# Reshaping a minibinder against RsfS

The binder covers a stretch of the ribosomal silencing factor RsfS where strands, loops and helices meet, a surface of exposed aliphatic and aromatic side chains mixed with arginines and carboxylates. Every structure and outcome here is a computational prediction, and none comes from an assay.

The target sequence is: MGAHADSIALVKVAAQAASEKLAENMVALDVADRLGVTDAFLIVSGGSEPQVNAIVDEIQAKVLEEYSMRPVRREGFGMGRWVLLDYGDVVVHVQHQEDRVFYALERLWADCPVIELPEEAAGQNQ

The starting 75-residue minibinder is: MKKLERYLRKLKSGSEESFFEVMQEKKEELEEIAKKIKELPPDSEEAKKLREKAREILIRDFPEIYMEFRRRRRR

Modelled complex:
Amino acid sequence: MGAHADSIALVKVAAQAASEKLAENMVALDVADRLGVTDAFLIVSGGSEPQVNAIVDEIQAKVLEEYSMRPVRREGFGMGRWVLLDYGDVVVHVQHQEDRVFYALERLWADCPVIELPEEAAGQNQ
Amino acid sequence: MKKLERYLRKLKSGSEESFFEVMQEKKEELEEIAKKIKELPPDSEEAKKLREKAREILIRDFPEIYMEFRRRRRR
């Protein structure tokens, strides 16, 4: 079954927003079949606490502009280390790169399908 | 004692292994709940409670485990 098309579209808008703030190591995972209570994770990294916060701000601005959506819940906002934005069917994780390497969150769901992201964002994962 | 606090007590300062083990246990709890939800009528009160629990794990518990581990770690 997999993530709904609307969830995949939201992931891509969020990923593009993160890319504009030079986010790195962007991975999107289709978790709909595994979890059911959400469709997709977007996991991205920033190189510094201010950059993590800038990525978070840009994602929120673009999703609001495109879909008139605000997160239903946020965790870690303002801390610049691991910020979670809950959009219901999509959960966005913005992590400081030091913590991303250390706490490879995507390892927990590595066997879930990958959602392909725009080439410029995907090329930064290396 | 809250269930999350039980997990937090397992964290060892500076131990990546303990952090990943706790995260893995929490992931397993989440996936077991997701499996139970699939076995229930979608409109049942039990399914509704389990969906709420699953979302709390996903949205609150994972970040809380991370934040507690980071507080205990010294660089």
């Amino acid at each position: 079954m997999g993530a709904h098309a609307d969830s995949i579209a939201l992931v891509k808008v969020a990923a593009q927003a993160a890319s504009e703030k030079l986010a790195e190591n962007m991975v999107a995972l289709d978790v709909a079949d595994r979890l059911g209570v959400t469709d997709a994770f977007l996991i991205v990294s920033g190189g510094s606490e201010p950059q993590v916060n800038a990525i978070v701000d840009e994602i929120q601005a673009k999703v609001l502009e495109e879909y008139s959506m605000r997160p239903v819940r946020r965790e870690g906002f303002g801390m610049g280390r691991w910020v979670l934005l809950d959009y219901g069917d999509v959960v966005v994780h913005v992590q400081h790169q030091e913590d991303r390497v250390f706490y490879a969150l995507e390892r927990l769901w590595a066997d879930c399908p990958v959602i392909e992201l725009p080439e410029e964002a995907a090329g930064q994962n290396q | 004692m809250k269930k999350l606090e039980r997990y937090l007590r397992k964290l060892k300062s500076g131990s990546e292994e303990s952090f990943f083990e706790v995260m893995q246990e929490k992931k397993e709890e989440l996936e077991e709940i997701a499996k139970k939800i699939k076995e229930l009528p979608p409109d049942s009160e039990e399914a509704k409670k389990l969906r709420e629990k699953a979302r709390e794990i996903l949205i609150r518990d994972f970040p809380e485990i991370y934040m507690e581990f980071r507080r205990r770690r010294r660089r």

The binder presents its second helix to the target's Arg34, Leu35 and Leu108, and its third to a track running from Val37 past Trp82 to Asp99. Replacements always refer to the binder. Each mutant is made from and compared with the parent, the best design so far.

## p.Glu16Pro, p.Glu56Asp and p.Arg74Glu

The takeaway for this mutant is that predicted binding holds steady. Proline at 16 rests against the target's Phe102 as glutamate did, and position 74 makes no lasting contact with either charge. The shorter Asp56 loses the salt bridge to the target's Arg73, which suggests that pairing is dispensable. The starting design remains the parent.

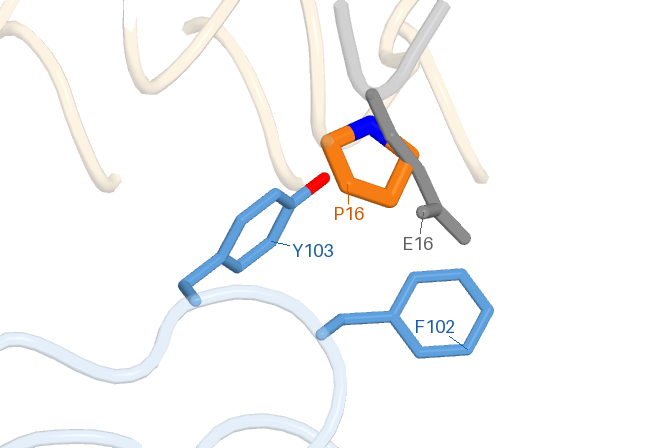
Binder p.Glu16Pro beside target Phe102 and Tyr103, with the old side chain gray, the new one orange and target residues blue. Here and below, any dashes link polar atoms that lie close in one sampled model; some don't hold up in repeat predictions, and the text doesn't count them.

## p.Arg55Tyr, p.Leu58Gln and p.Arg70Ala

The modelled hold on the target is far looser. In the parent, Arg55 hydrogen-bonds to the target's Val37 and Gly88 backbones and pairs with its Asp86; of these, tyrosine keeps only the Val37 bond. Gln58 trades packing against target Thr38 and Phe41 for a hydrogen bond to Thr38, while Ala70 leaves target Arg81. A polar amide in a greasy site is a plausible cost, though not an isolated one.

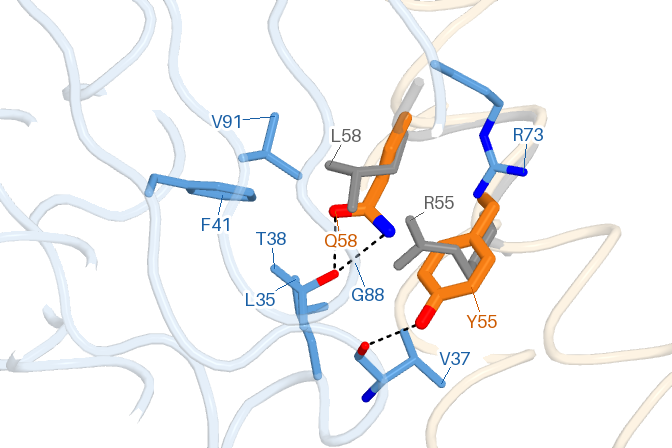
Binder p.Arg55Tyr and p.Leu58Gln with target Val37, Thr38, Phe41, Arg73 and Gly88.

## p.Ala34Val, p.Ala54Ile and p.Glu56Asp

These replacements are predicted to make the binder less potent than the parent. Val34 only grazes the target's Leu35, where alanine sat snugly, and nearby Lys38 loses its bond to the target's Asp33 backbone. Ile54 still meets target Val37, and Asp56 keeps its salt bridge this time. The two bulkier side chains together may ease the binder off this edge.

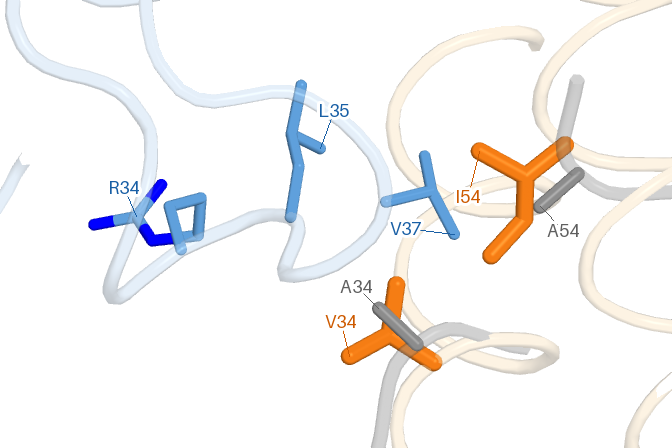
Binder p.Ala34Val and p.Ala54Ile near target Arg34, Leu35 and Val37.

## p.Lys27Arg, p.Leu58Phe and p.Phe69Tyr

This mutant is probably looser than the parent, by prediction. Arg27 preserves lysine's contacts and adds a salt bridge to target Asp111, and Phe58 extends to target Val37 and Val91. Tyr69, however, comes away from the target's Phe102 and Tyr103. That lost aromatic packing, or crowding at 58, could outweigh the additions.

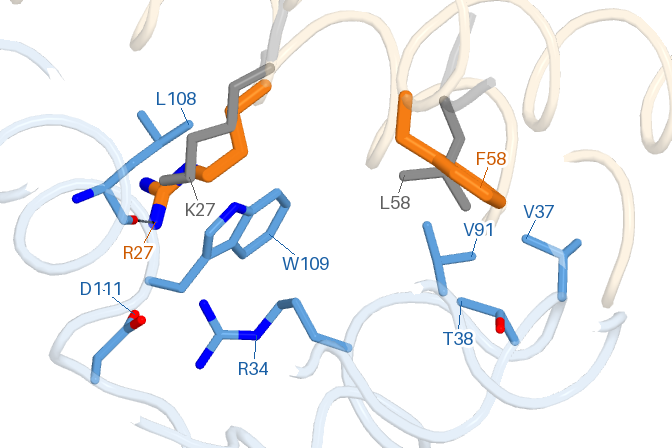
Binder p.Lys27Arg and p.Leu58Phe among target Val37, Val91, Leu108, Trp109 and Asp111.

## p.Glu31Gln, p.Tyr66Phe and p.Phe69Met

This combination gives a predicted loss of affinity. Gln31 gives up glutamate's salt bridge to target Arg34 and hydrogen bond to target Trp109, with little packing in return. Phe66 stays on the target's Trp82 but lacks the hydroxyl that bonded to its Asp99. Met69 keeps target Tyr103 and loses Phe102, so all three sites concede something.

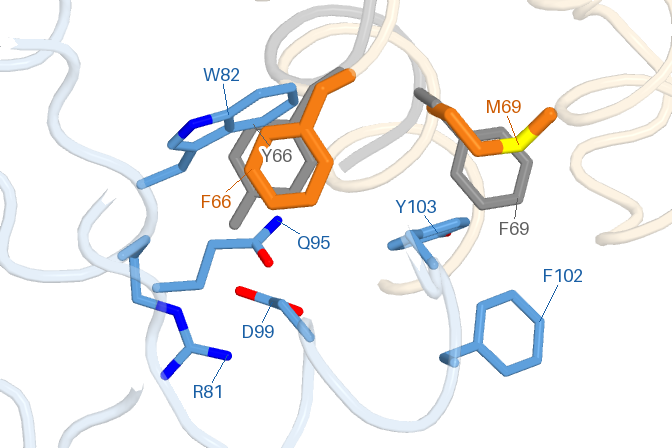
Binder p.Tyr66Phe and p.Phe69Met facing target Trp82, Asp99, Phe102 and Tyr103.

## p.Glu31Met, p.Ala54Arg and p.Arg55Asn

Here predicted binding deteriorates sharply. No reliable complex emerges, so only the old contacts can guide us. Positions 54 and 55 both lay against the target's Val37, and a bulky cation beside a short polar amide probably covers that valine poorly.

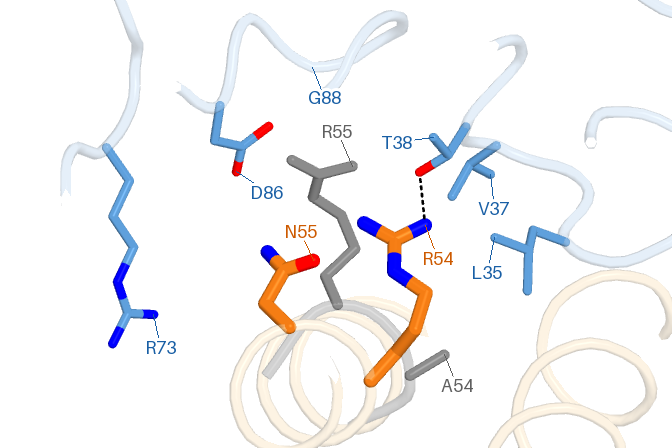
Binder p.Arg55Asn and p.Ala54Arg around target Val37, Thr38, Asp86 and Gly88.

## p.Glu31Pro, p.Arg55Glu and p.Phe69Tyr

The computed grip is much looser, again without a trustworthy placement. Glu55 would put a negative charge where arginine paired with the target's Asp86, and proline at 31 would likely distort the second helix. Either could be damaging.

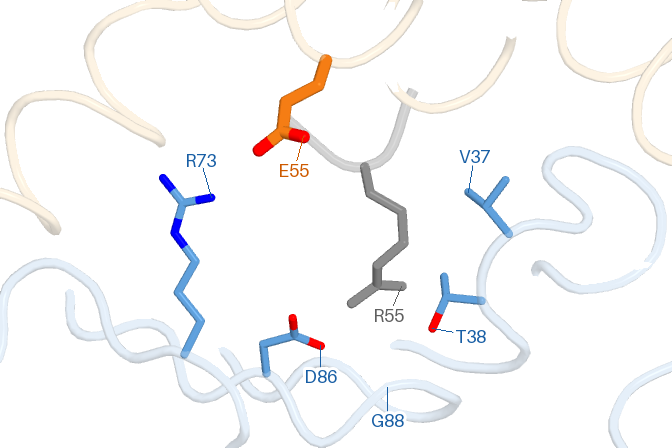
Binder p.Arg55Glu, overlaid on the parent's pose, near target Val37, Arg73, Asp86 and Gly88.

## p.Phe20Tyr, p.Glu31Arg and p.Arg60Met

This set may leave the binder less potent, according to the prediction. Tyr20 shifts from the target's Arg107 and Leu108 to its Tyr103. Arg31 finds target Asp111, but now faces target Arg34 with a like charge. Met60 removes a similar repulsion with target Arg73, apparently without compensating.

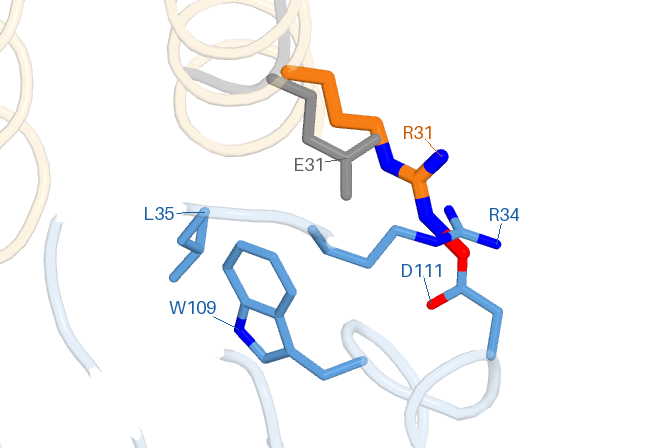
Binder p.Glu31Arg beside target Arg34, Leu35, Trp109 and Asp111.

## p.Lys27Leu, p.Leu30Met and p.Arg73Glu

The model marks this mutant as probably looser than the parent. Leu27 still lies on the target's Leu108 and Trp109, but cannot donate lysine's hydrogen bond to the Leu108 backbone. Met30 adds target Trp109 to its Leu35 contact. The binder's Glu73 abandons arginine's salt bridge to target Asp99, as one would expect of two carboxylates.

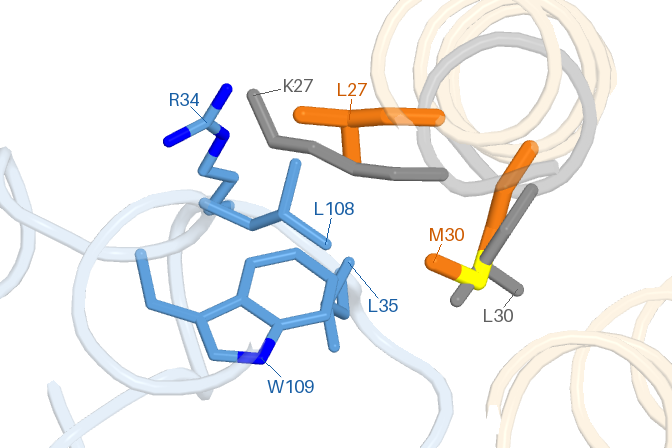
Binder p.Lys27Leu and p.Leu30Met against target Arg34, Leu35, Leu108 and Trp109.

## p.Glu31Leu, p.Ala34Val and p.Lys38Arg

The result is a predicted gain in affinity, and this mutant becomes the parent. Leu31 surrenders glutamate's polar bonds but still lies along the target's Arg34, whose aliphatic stem can suit a hydrophobic neighbor. Val34 sits against target Leu35, Arg38 retains the bond to the target's Asp33 backbone, and Lys27 picks up target Asp111.

Valine at 34 also appeared in a mutant predicted to be weaker, so its fit seems to depend on its neighbors. No one replacement can claim the gain.

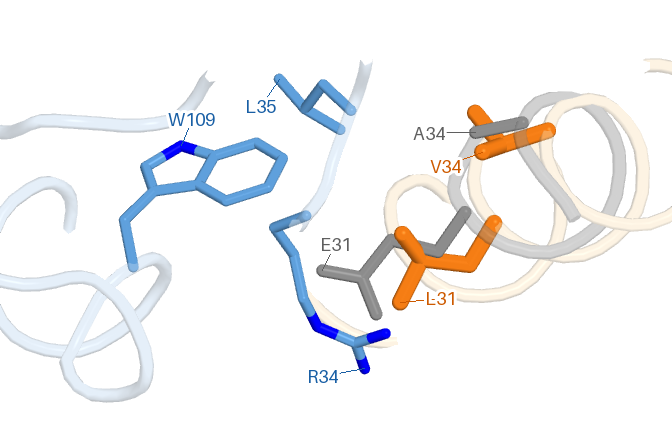
Binder p.Glu31Leu and p.Ala34Val alongside target Arg34, Leu35 and Trp109.

## p.Met23Tyr, p.Tyr66Leu and p.Arg73Glu

The upshot is that modelled binding deteriorates. Tyr23 meets target Leu108 much as methionine did. Leu66 keeps target Trp82 and Val101 but loses the hydrogen bond to Asp99, and the binder's Glu73 forfeits the salt bridge to that same aspartate. Leaving this carboxylate without those partners is the likeliest cost.

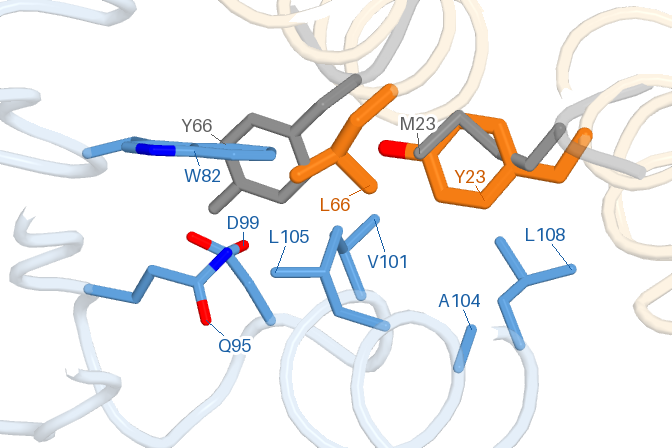
Binder p.Tyr66Leu and p.Met23Tyr near target Trp82, Asp99, Val101 and Leu108.

## p.Arg51Glu, p.Leu58Glu and p.Phe62His

The predicted hold is far looser, and the binder finds no convincing position. In the parent, Arg51 lies over target Val37, Leu58 over Leu35 and Phe41, and Phe62 over Leu108 and Trp109. Burying carboxylates and an imidazole against these hydrophobic residues would probably cost hydration with little return.

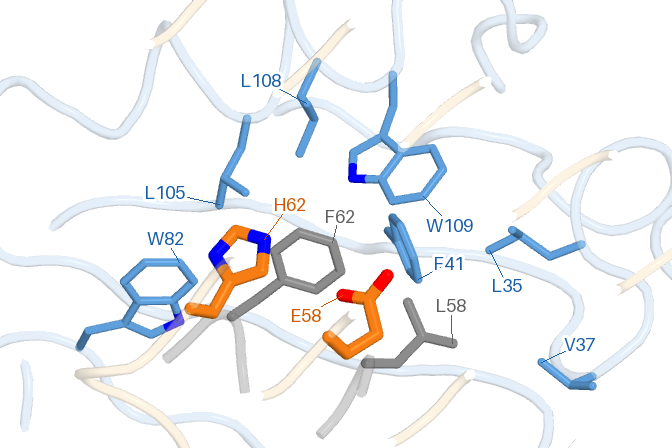
Binder p.Leu58Glu and p.Phe62His, overlaid on the parent's pose, with target Leu35, Phe41, Leu108 and Trp109.

## p.Arg55Met, p.Pro63His and p.Phe69Trp

These replacements are expected to make the binder more potent, and they pass into the new parent. Met55 drops arginine's polar network and lies against the target's Val37 and Thr38. Where proline only brushed the surface, His63 nestles among target Glu75, Gly76, Trp82 and Leu84 and hydrogen-bonds to the Trp82 backbone. Position 69 moves from target Val101 to Asp99.

The credit is shared, but position 55 evidently needs no positive charge in this setting. A long, flexible hydrocarbon stretch may be what arginine and methionine offer and tyrosine, asparagine and glutamate do not.

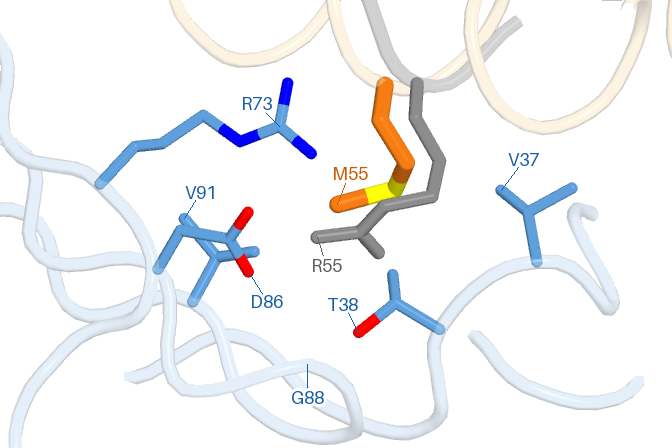
Binder p.Arg55Met with target Val37, Thr38, Asp86 and Gly88.

## p.Lys27Ile, p.Leu30Val and p.Leu31Thr

This mutant registers in the model as probably looser than the parent. Ile27 keeps its packing but loses lysine's bonds to the target's Leu108 backbone and Asp111. Val30 leaves target Trp109 and hardly reaches Leu35, while Thr31 lets go of target Arg34. These short, beta-branched residues seem to lack reach, and they also favor helices less.

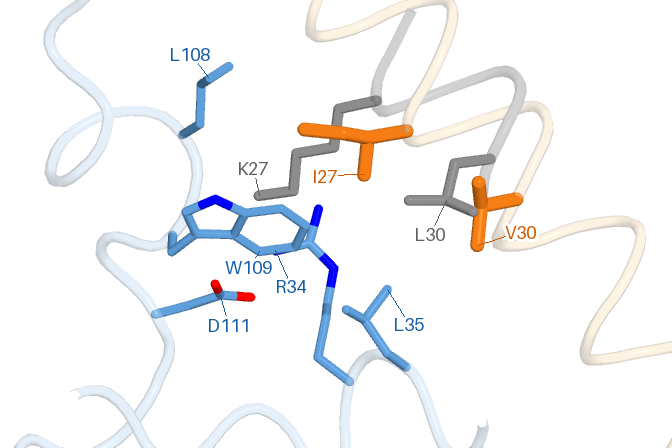
Binder p.Lys27Ile and p.Leu30Val opposite target Leu35, Leu108, Trp109 and Asp111.

## p.Leu31Tyr, p.Arg38Met and p.His63Tyr

The calculation gives a loss of affinity. Tyr31 actually touches more than leucine did, adding target Leu35, Trp109 and a hydrogen bond to Asp111. But Met38 cannot bond to the target's Asp33 backbone, and Tyr63 occupies histidine's site without the bond to the target's Trp82 backbone. Those backbone bonds may be worth more than the extra surface.

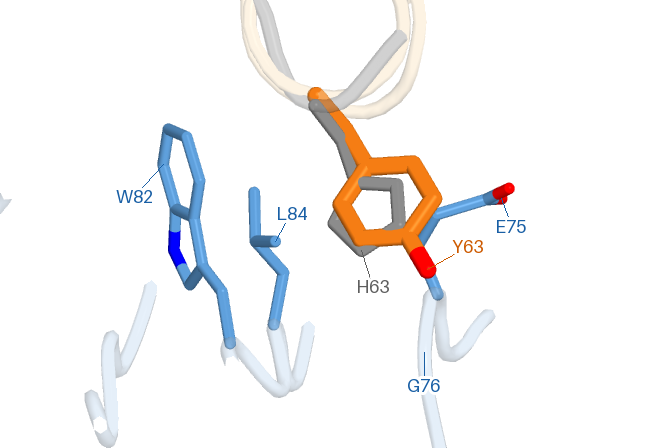
Binder p.His63Tyr among target Glu75, Gly76, Trp82 and Leu84.

## p.Leu58Asp, p.Phe62His and p.Arg70Lys

Predicted binding deteriorates severely, leaving no dependable structure. Lys70 conserves the charge that paired with target Asp99, so suspicion falls on Asp58 and His62, which replace the hydrophobic cover over the target's Leu35, Phe41, Leu108 and Trp109. Histidine at 62 is only ever tried with an acid at 58, so their effects cannot be separated.

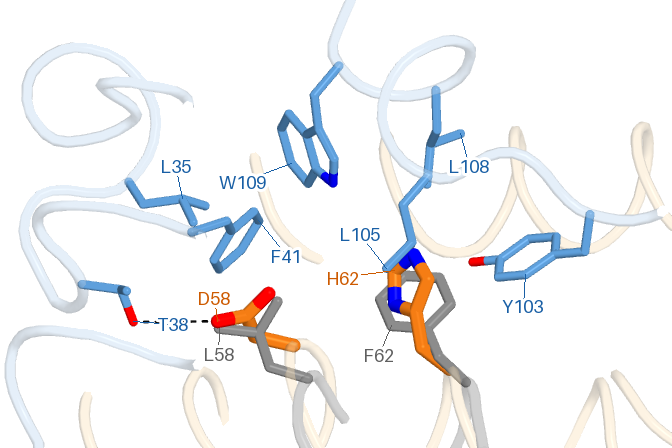
Binder p.Leu58Asp and p.Phe62His with target Leu35, Phe41, Leu108 and Trp109.

## What RsfS asks of a binder

The best design carries p.Glu31Leu, p.Ala34Val, p.Lys38Arg, p.Arg55Met, p.Pro63His and p.Phe69Trp. It is predicted to bind far better than the start, with a confidently modelled interface.

Its sequence is: MKKLERYLRKLKSGSEESFFEVMQEKKEELLEIVKKIRELPPDSEEAKKLREKAMEILIRDFHEIYMEWRRRRRR

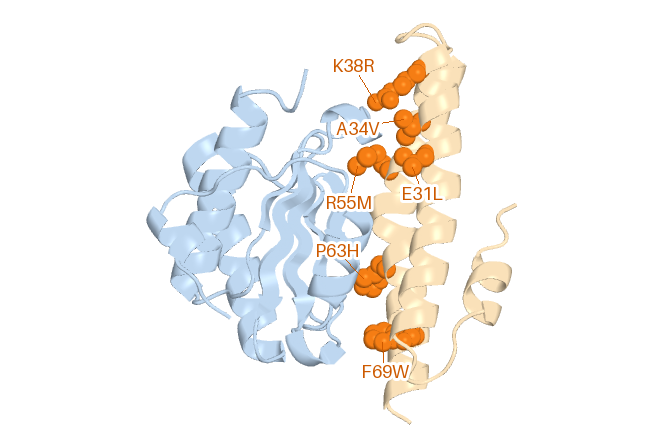
The final complex, with the target pale blue, the binder pale orange and side chains that differ from the start as orange spheres.

The predictions favor a hydrophobic center, with binder Leu30, Leu58 and Phe62 covering the target's Leu35, Phe41, Leu108 and Trp109. Beside it, they favor moderately sized aliphatic residues: binder Leu31 and Val34 against target Arg34 and Leu35, and binder Ala54 and Met55 against target Val37.

Around that center they favor well-placed hydrogen-bond donors, with binder Lys27, Arg38 and His63 reaching the target's backbone at Leu108, Asp33 and Trp82, respectively. The target's Asp99 is best served by binder Tyr66 and Arg73, with Arg70 and Trp69 alongside.

Since replacements always come in groups, each preference is an inference. The predictions argue against polar or acidic residues at binder positions 58 and 62, acids at 55 or 73, short branched residues at 30 and 31, and giving up a backbone hydrogen bond for purely hydrophobic contact at 27, 38 or 63.